The target is gamma-aminobutyric acid receptor-associated protein-like 2, a member of the ATG8 family of autophagy proteins.

Target sequence: MKFQYKEEHSLEQRQAESDKIRRKYPDRIPVVVEKVPNSQIQDIDKKKFLVPTDITVAQFMWIIRKRIKLPSERAIFLFVGKVLPQSSANMGQIYNEHKDEDGFLYIAYSGENTFGF

Starting binder, a helical minibinder of 85 residues: SEAAEAEALVREIIQAMFIIPQQMEDLKRLSPRAYRRYLRTHQRIKRELRRARRRGLLEDPAWARRFLAYARRFSAALERELARQ

A model of the two together, with the target as the first chain:
């Protein structure tokens, strides 16, 4: 998936930003969240998140749901690369395993309708 | 359990259905002729998944295993085609 954040900022700019965040907030990870193209779920108005290393994917999904005002009956799916991580997985560990070369963790989100064609 | 197995298989299906549209978009960009060759199969896979959801088949591990194998074979064919471009 192509992330708009990567298209709008050079690698050098992204590396400098993530390095600054990690130095200033050592207990947080820098995460970029964007909608899967063609998903009918609401776009997110904020792409960059400082996420505590000690929360789970489930807890982060709750943050995203609130941000996009997703009704409680609607499913959301978070993808890290090609992987749909377990809800109980630790975000700090996901960051260490899947962070981009620029120091950001990239997460795509999608609604259920994208998969039920 | 059977329910847990079906849930795990559905997660794998969701991953495949996340990857395949991206492969198709790449193929469309690189070779419209090759894209057209695979378009019918892509449309069929989507229709089959929609039908299965309406019929409750995603809760059946036997069905889910068969669909996942089909989706993976298609994704592998797309990857081989992309490598030739």
């Amino acid at each position: 998936m192509k992330f708009q954040y990567k298209e709008e900022h050079s690698l050098e700019q992204r590396q400098a930003e993530s390095d600054k965040i990690r130095r200033k907030y050592p207990d947080r990870i820098p995460v970029v969240v964007e909608k899967v193209p063609n998903s009918q779920i609401q776009d997110i108005d904020k792409k960059k998140f400082l996420v505590p290393t000690d929360i789970t994917v489930a807890q982060f999904m709750w943050i995203i749901r609130k941000r996009i005002k997703l009704p409680s009956e609607r499913a959301i799916f978070l993808f890290v690369g090609k992987v749909l991580p377990q809800s109980s997985a630790n975000m700090g560990q996901i960051y260490n395993e899947h962070k981009d070369e620029d120091g950001f963790l990239y997460i795509a989100y999608s609604g259920e309708n994208t998969f039920g064609f | 359990s059977e329910a847990a197995e079906a849930e795990a298989l559905v997660r794998e299906i969701i991953q495949a259905m996340f990857i395949i549209p991206q492969q198709m978009e790449d193929l469309k960009r690189l070779s419209p002729r090759a894209y057209r060759r695979y378009l019918r199969t892509h449309q069929r896979i989507k229709r089959e998944l929609r039908r299965a959801r309406r019929r409750g088949l995603l809760e059946d591990p036997a069905w889910a295993r068969r669909f996942l194998a089909y989706a993976r074979r298609f994704s592998a064919a797309l990857e081989r085609e992309l490598a030739r471009q």

The site combines a hydrophobic patch, formed by the target's strand residues Phe77 and Phe79 and loop residues Val36 and Leu84, with a C-terminal tail bearing Phe115 and Phe117. The binder's first helix lays Ile14 and Phe18 on the patch, while its second helix meets the tail. All structures and effects described here are computed rather than measured, with each candidate judged at its predicted interface.

Once Leu49 to Tyr is introduced into the binder, the predicted interaction with the target weakens. Leu49, on the second helix, rests against the target's Phe115. The tyrosine candidate cannot be placed reliably, so crowding by the larger, more rigid side chain is only a possible explanation. The starting sequence remains the working design.

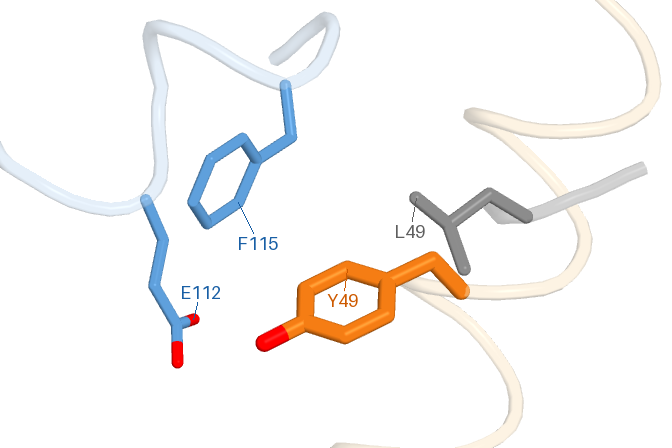
Leu49 to Tyr, with the old side chain in gray, the new one in orange, and target Glu112 and Phe115 in blue. In every panel, a dashed line is a polar contact in that particular model; some don't hold up in repeat predictions, and the text doesn't count them.

With Pro21 to His and Leu49 to Met, the binder is expected to bind much more tightly. Pro21, in the first helix, has no steady partner, whereas histidine hydrogen-bonds to the backbone of target Pro37 and lies against Thr114. Removing a proline may also steady the helix. Met49 stays hydrophobic but trades the target's Phe115 for Phe117, and binder Glu25 gains a hydrogen bond to target Asn38. The credit cannot be divided, and both substitutions enter the working design.

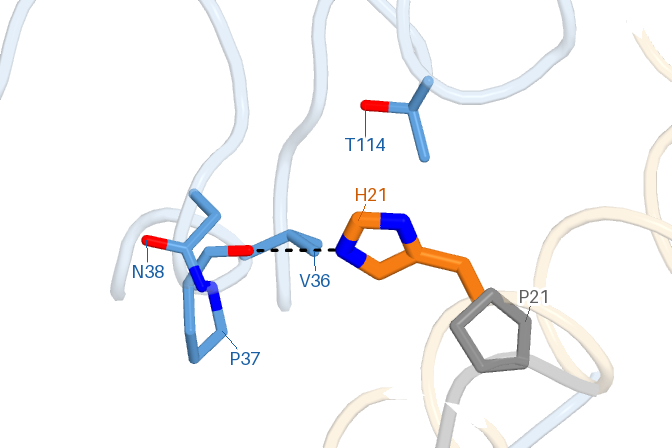
Pro21 to His, with target Val36, Pro37, Asn38 and Thr114.

His21 to Arg, Arg53 to Leu and Leu58 to Arg together are flagged for a large predicted loss of affinity. Arg21 keeps the bond to target Pro37 but leaves Thr114. Leu53 still touches target Phe117 but, being uncharged, gives up the salt bridge to Glu112. In the binder's loop, Arg58 loses the contact that leucine makes with Phe117. Any of these losses could matter, and none of the substitutions is kept.

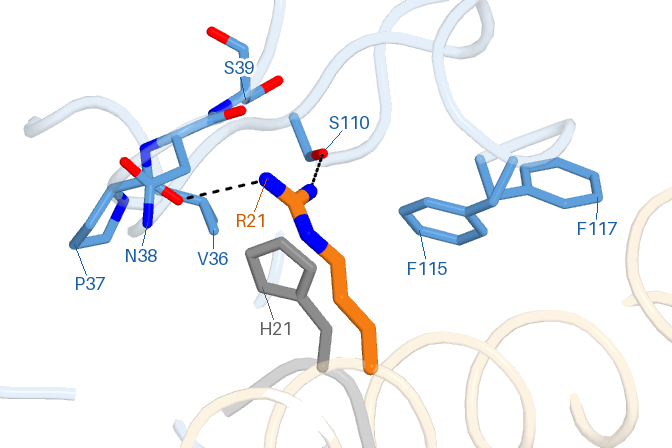
His21 to Arg, with target residues including Val36, Pro37 and Asn38.

The modelled interface after Phe18 to Asp is far less stable. The binder's phenylalanine sits among the target's Val36, Phe79 and Lys82, and with aspartate no dependable binding arrangement emerges. A short, charged side chain probably covers this greasy surface poorly and is costly to strip of water. Phe18 stays.

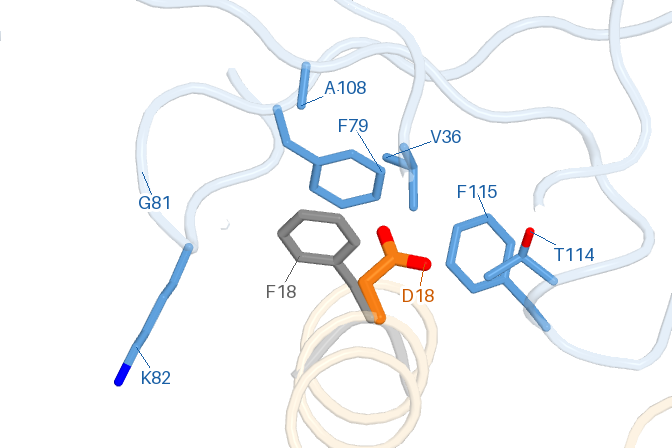
Phe18 to Asp, overlaid on the earlier design's pose, with target Val36, Phe79 and Lys82.

Introduced together, Gln15 to Trp, Phe18 to Tyr and His21 to Asn are a large setback for predicted binding. All lie on the first helix, where Gln15 touches target Val83 and bonds to the backbone of Leu84, Phe18 covers the patch, and His21 reaches target Pro37. The candidate's position on the target is uncertain, so its contacts cannot show which substitution is responsible. It is set aside.

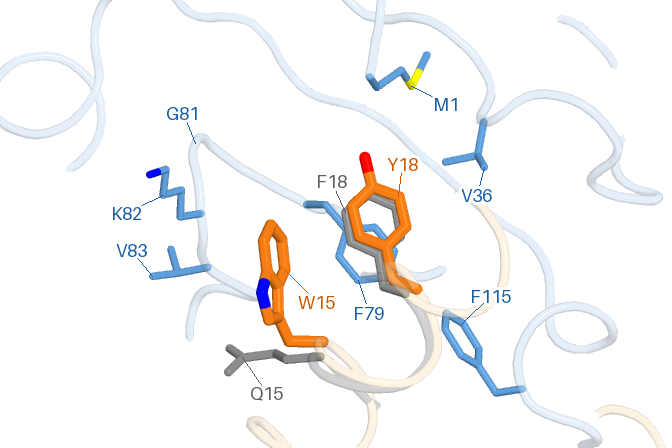
Phe18 to Tyr and Gln15 to Trp, with target Val36, Phe79, Lys82 and Val83.

Once Arg11 to Ser, Phe18 to Tyr and Lys46 to Pro are introduced, the computed interaction weakens sharply. In the working design, Arg11 hydrogen-bonds to the backbone of target Leu84 and Pro85, and Lys46 lies along target Phe115 and Gly116. Again there is no trustworthy placement. Serine may be too short to replace arginine, and proline may distort the second helix, but neither effect is isolated. The working design is unchanged.

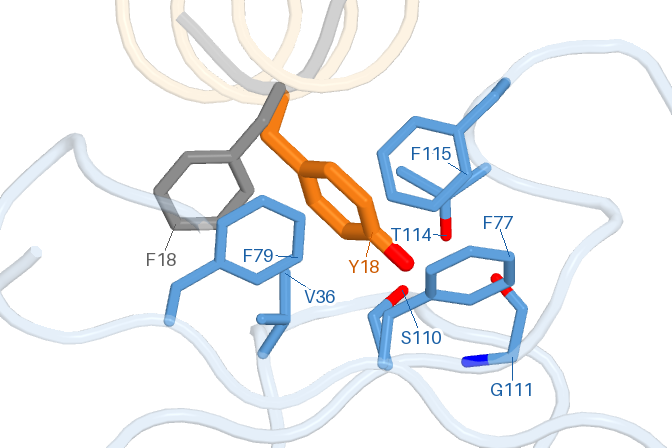
Phe18 to Tyr, overlaid on the earlier design's pose, with target Val36, Phe77, Phe79 and Phe115.

With Phe18 to Tyr alone, the binder is expected to bind more tightly. Tyrosine keeps the aromatic ring and the same target partners, Val36, Phe79 and Lys82. Its hydroxyl makes no evident new hydrogen bond, so the contacts do not explain the gain. Tyr18 is carried forward. The two preceding candidates also contain it, which shows how companion substitutions can hide a useful one.

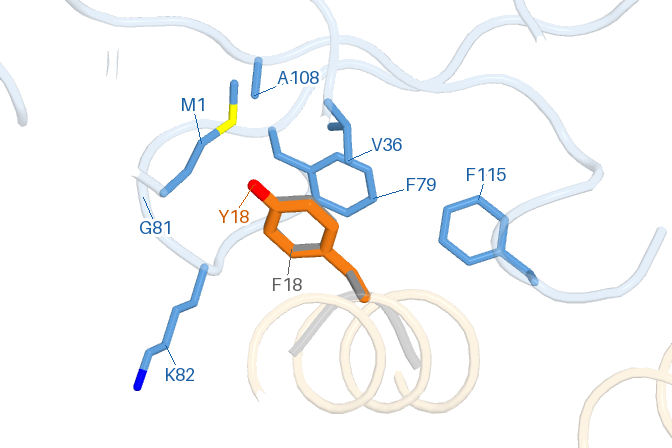
Phe18 to Tyr, with target Val36, Phe79, Gly81 and Lys82.

For Ile19 to Val with Arg84 to Ala, the prediction flags little or no change in affinity. Valine, another branched hydrophobic residue, preserves isoleucine's contact with target Lys82. Binder position 84, on the third helix, has no lasting contact with the target as either arginine or alanine. Neither substitution is adopted.

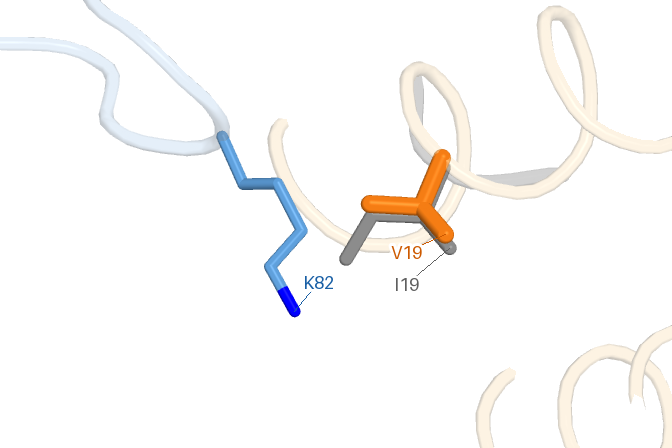
Ile19 to Val, with target Lys82.

The interface after Ile14 to Phe, His21 to Leu and Lys46 to Val is predicted to be much less stable. Ile14 nestles among the target's Phe77, Phe79, Leu84 and Phe115, while the bulkier phenylalanine retains only Phe77 and Phe115, suggesting a poorer fit. Leu21 has no side-chain donor for target Pro37 and merely grazes Val36, and Val46 loses target Gly116. More hydrophobic side chains here yield sparser packing, and the candidate is dropped.

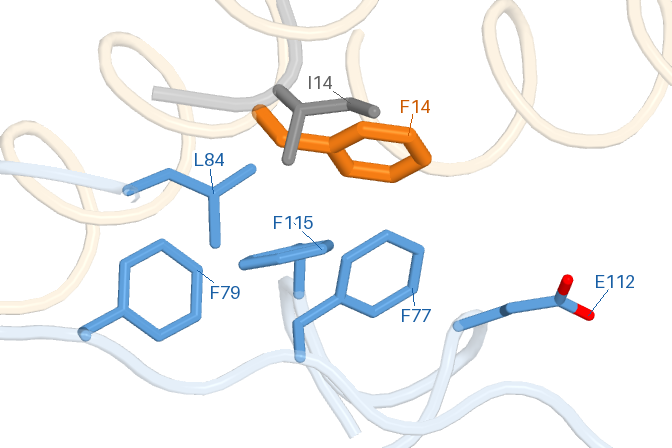
Ile14 to Phe, with target Phe77, Phe79, Leu84 and Phe115.

Introduced on its own, Tyr18 to Met is a major setback for modelled binding. The ring that covers target Val36 and Phe79 gives way to a flexible chain, and the binder no longer settles into a credible position. Since methionine is also hydrophobic, the result suggests that a broad, flat shape matters here. Tyr18 is retained.

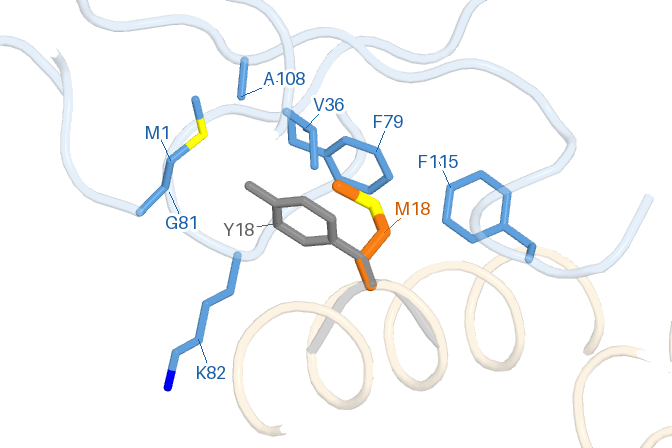
Tyr18 to Met, overlaid on the earlier design's pose, with target Val36, Phe79 and Lys82.

Once Met17 to Gly and Ile19 to Leu are introduced, the predicted interaction weakens greatly. Leu19 still meets target Lys82, but where Met17 presses on target Phe115, glycine only brushes the tail. The binder shifts, finding new contacts with target Gly116 and Phe117 while its His21 and Lys46 lose their packing. Glycine plausibly leaves a gap and loosens the helix, although it is not tested alone. Both substitutions are discarded.

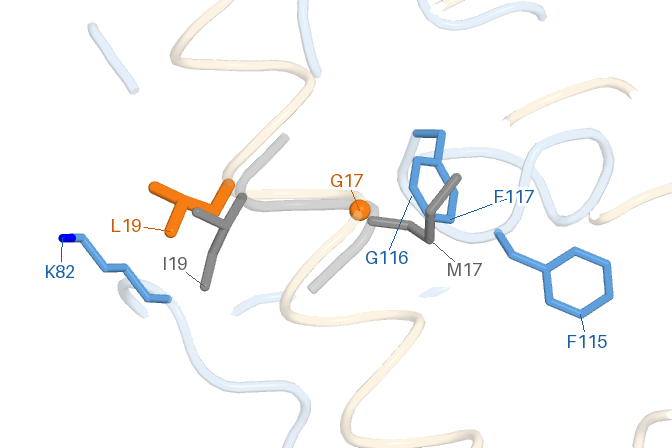
Met17 to Gly and Ile19 to Leu, with target Lys82, Phe115, Gly116 and Phe117.

With Ile19 to Tyr, Gln22 to Val and Glu48 to Gln, tighter binding is expected. The partners stay the same: position 19 lies against target Lys82, position 22 against target Met1, and position 48 makes no steady contact. A ring may suit lysine's long, positively charged side chain, and valine may suit the nonpolar methionine, but the contacts single out no cause. All three join the working design.

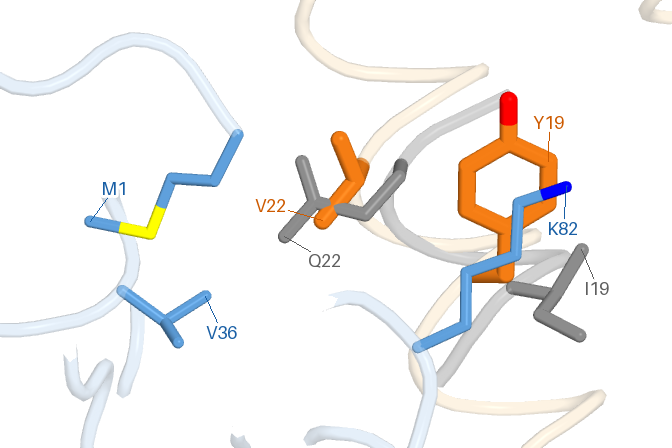
Gln22 to Val and Ile19 to Tyr, with target Met1, Val36 and Lys82.

Ile14 to Val with Met17 to Tyr is flagged for a large drop in computed affinity. Val14 keeps the target's Phe77, Phe79 and Leu84 but exchanges Phe115 for Phe117, while Tyr17 touches Phe115 as methionine does. Binder Glu25 and Lys46 lose their packing against target Asn38 and Gly116, respectively. Shrinking one side chain while enlarging its helical neighbor may disturb the seating of the tail. The pair is not kept.

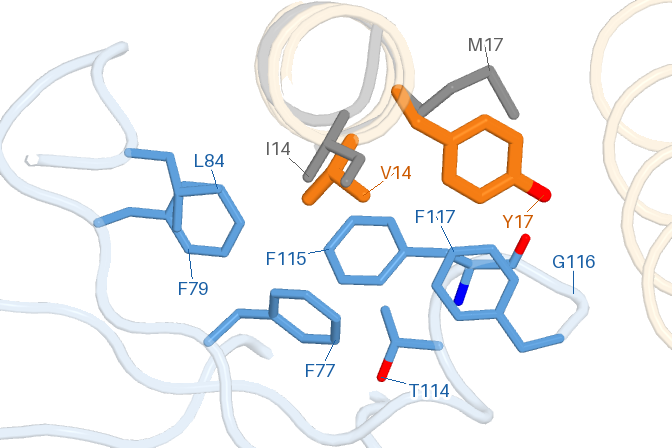
Ile14 to Val and Met17 to Tyr, with target Phe77, Phe79, Leu84, Phe115 and Phe117.

The modelled interface after Tyr18 to Ala is far less stable. A methyl group is probably too small to cover target Val36 and Phe79 as the ring does, and the candidate has no well-defined placement. Alanine thus joins aspartate and methionine in pointing to a need for an aromatic residue. Tyr18 remains.

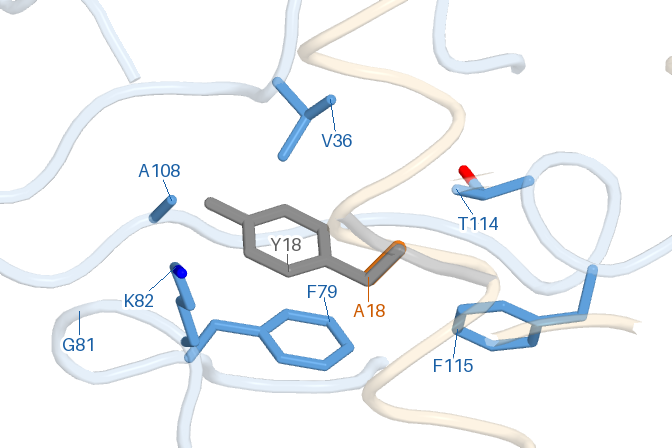
Tyr18 to Ala, overlaid on the earlier design's pose, with target Val36, Phe79 and Ala108.

Introduced together, Glu25 to Gln, Lys46 to Tyr and Arg53 to Lys are a setback for predicted binding. Gln25 keeps the hydrogen bond to target Asn38 but loses the packing there. Tyr46 spreads along the target from Asn113 to Gly116 and bonds to the Asn113 backbone. Lys53 preserves the salt bridge to target Glu112 and adds a bond to the Phe117 backbone, while binder Arg50 loses its bond to Gly116. The contacts look richer overall and do not readily explain the result. The working design stands.

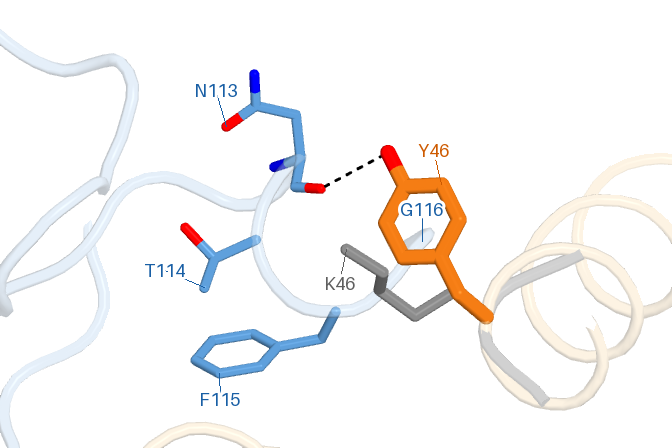
Lys46 to Tyr, with target Asn113, Thr114, Phe115 and Gly116.

Once Tyr19 to Val and His21 to Phe are introduced, the predicted interaction weakens. Val19 still touches target Lys82. Phe21 lies against target Val36, Pro37 and Thr114 but cannot form histidine's hydrogen bond, and binder Glu25 lets go of target Asn38. The new packing may not repay the lost polar contacts, though the smaller residue at 19 could also contribute. Neither substitution is retained.

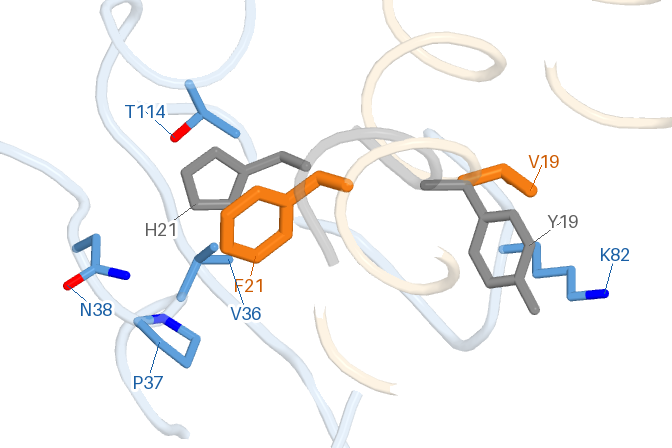
His21 to Phe and Tyr19 to Val, with target Val36, Pro37, Asn38, Lys82 and Thr114.

The best design overall carries Phe18 to Tyr, Ile19 to Tyr, Pro21 to His, Gln22 to Val, Glu48 to Gln and Leu49 to Met. Its interface is modelled with confidence, and it is predicted to bind far better than the starting binder.

Final sequence: SEAAEAEALVREIIQAMYYIHVQMEDLKRLSPRAYRRYLRTHQRIKRQMRRARRRGLLEDPAWARRFLAYARRFSAALERELARQ

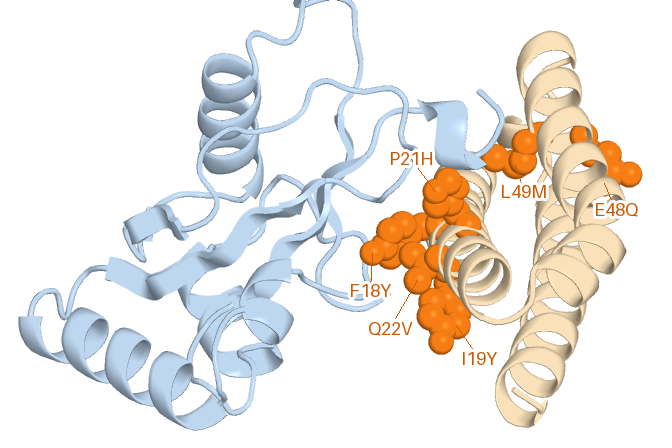
The whole final complex, with the target in pale blue, the binder in pale orange, and side chains that differ from the start as orange spheres.

Against this target, the predictions favor a first helix that covers the hydrophobic patch with well-matched shapes. The clearest preference is for an aromatic ring at binder position 18, over target Val36 and Phe79, with tyrosine ahead of phenylalanine. Grouped substitutions give less direct support for Ile14 among the target's phenylalanines, Met17 against Phe115, and Tyr19 and Val22 against Lys82 and Met1.

Around that core, the favored design has side chains that hydrogen-bond to the target's loops: Arg11 and Gln15 to the Leu84 backbone, His21 to the Pro37 backbone, and Glu25 to Asn38. It holds the target's tail with the long side chains of Lys46 and Arg50, the hydrophobic Met49 and Leu58, and a positive charge at position 53 facing Glu112.

The predictions disfavor removing the ring at binder position 18 or placing tyrosine at 49, as well as the combinations that replace Ile14 or His21 or put glycine or proline into a contacting helix. They appear to favor close fit together with preserved polar contacts over added bulk or hydrophobicity alone.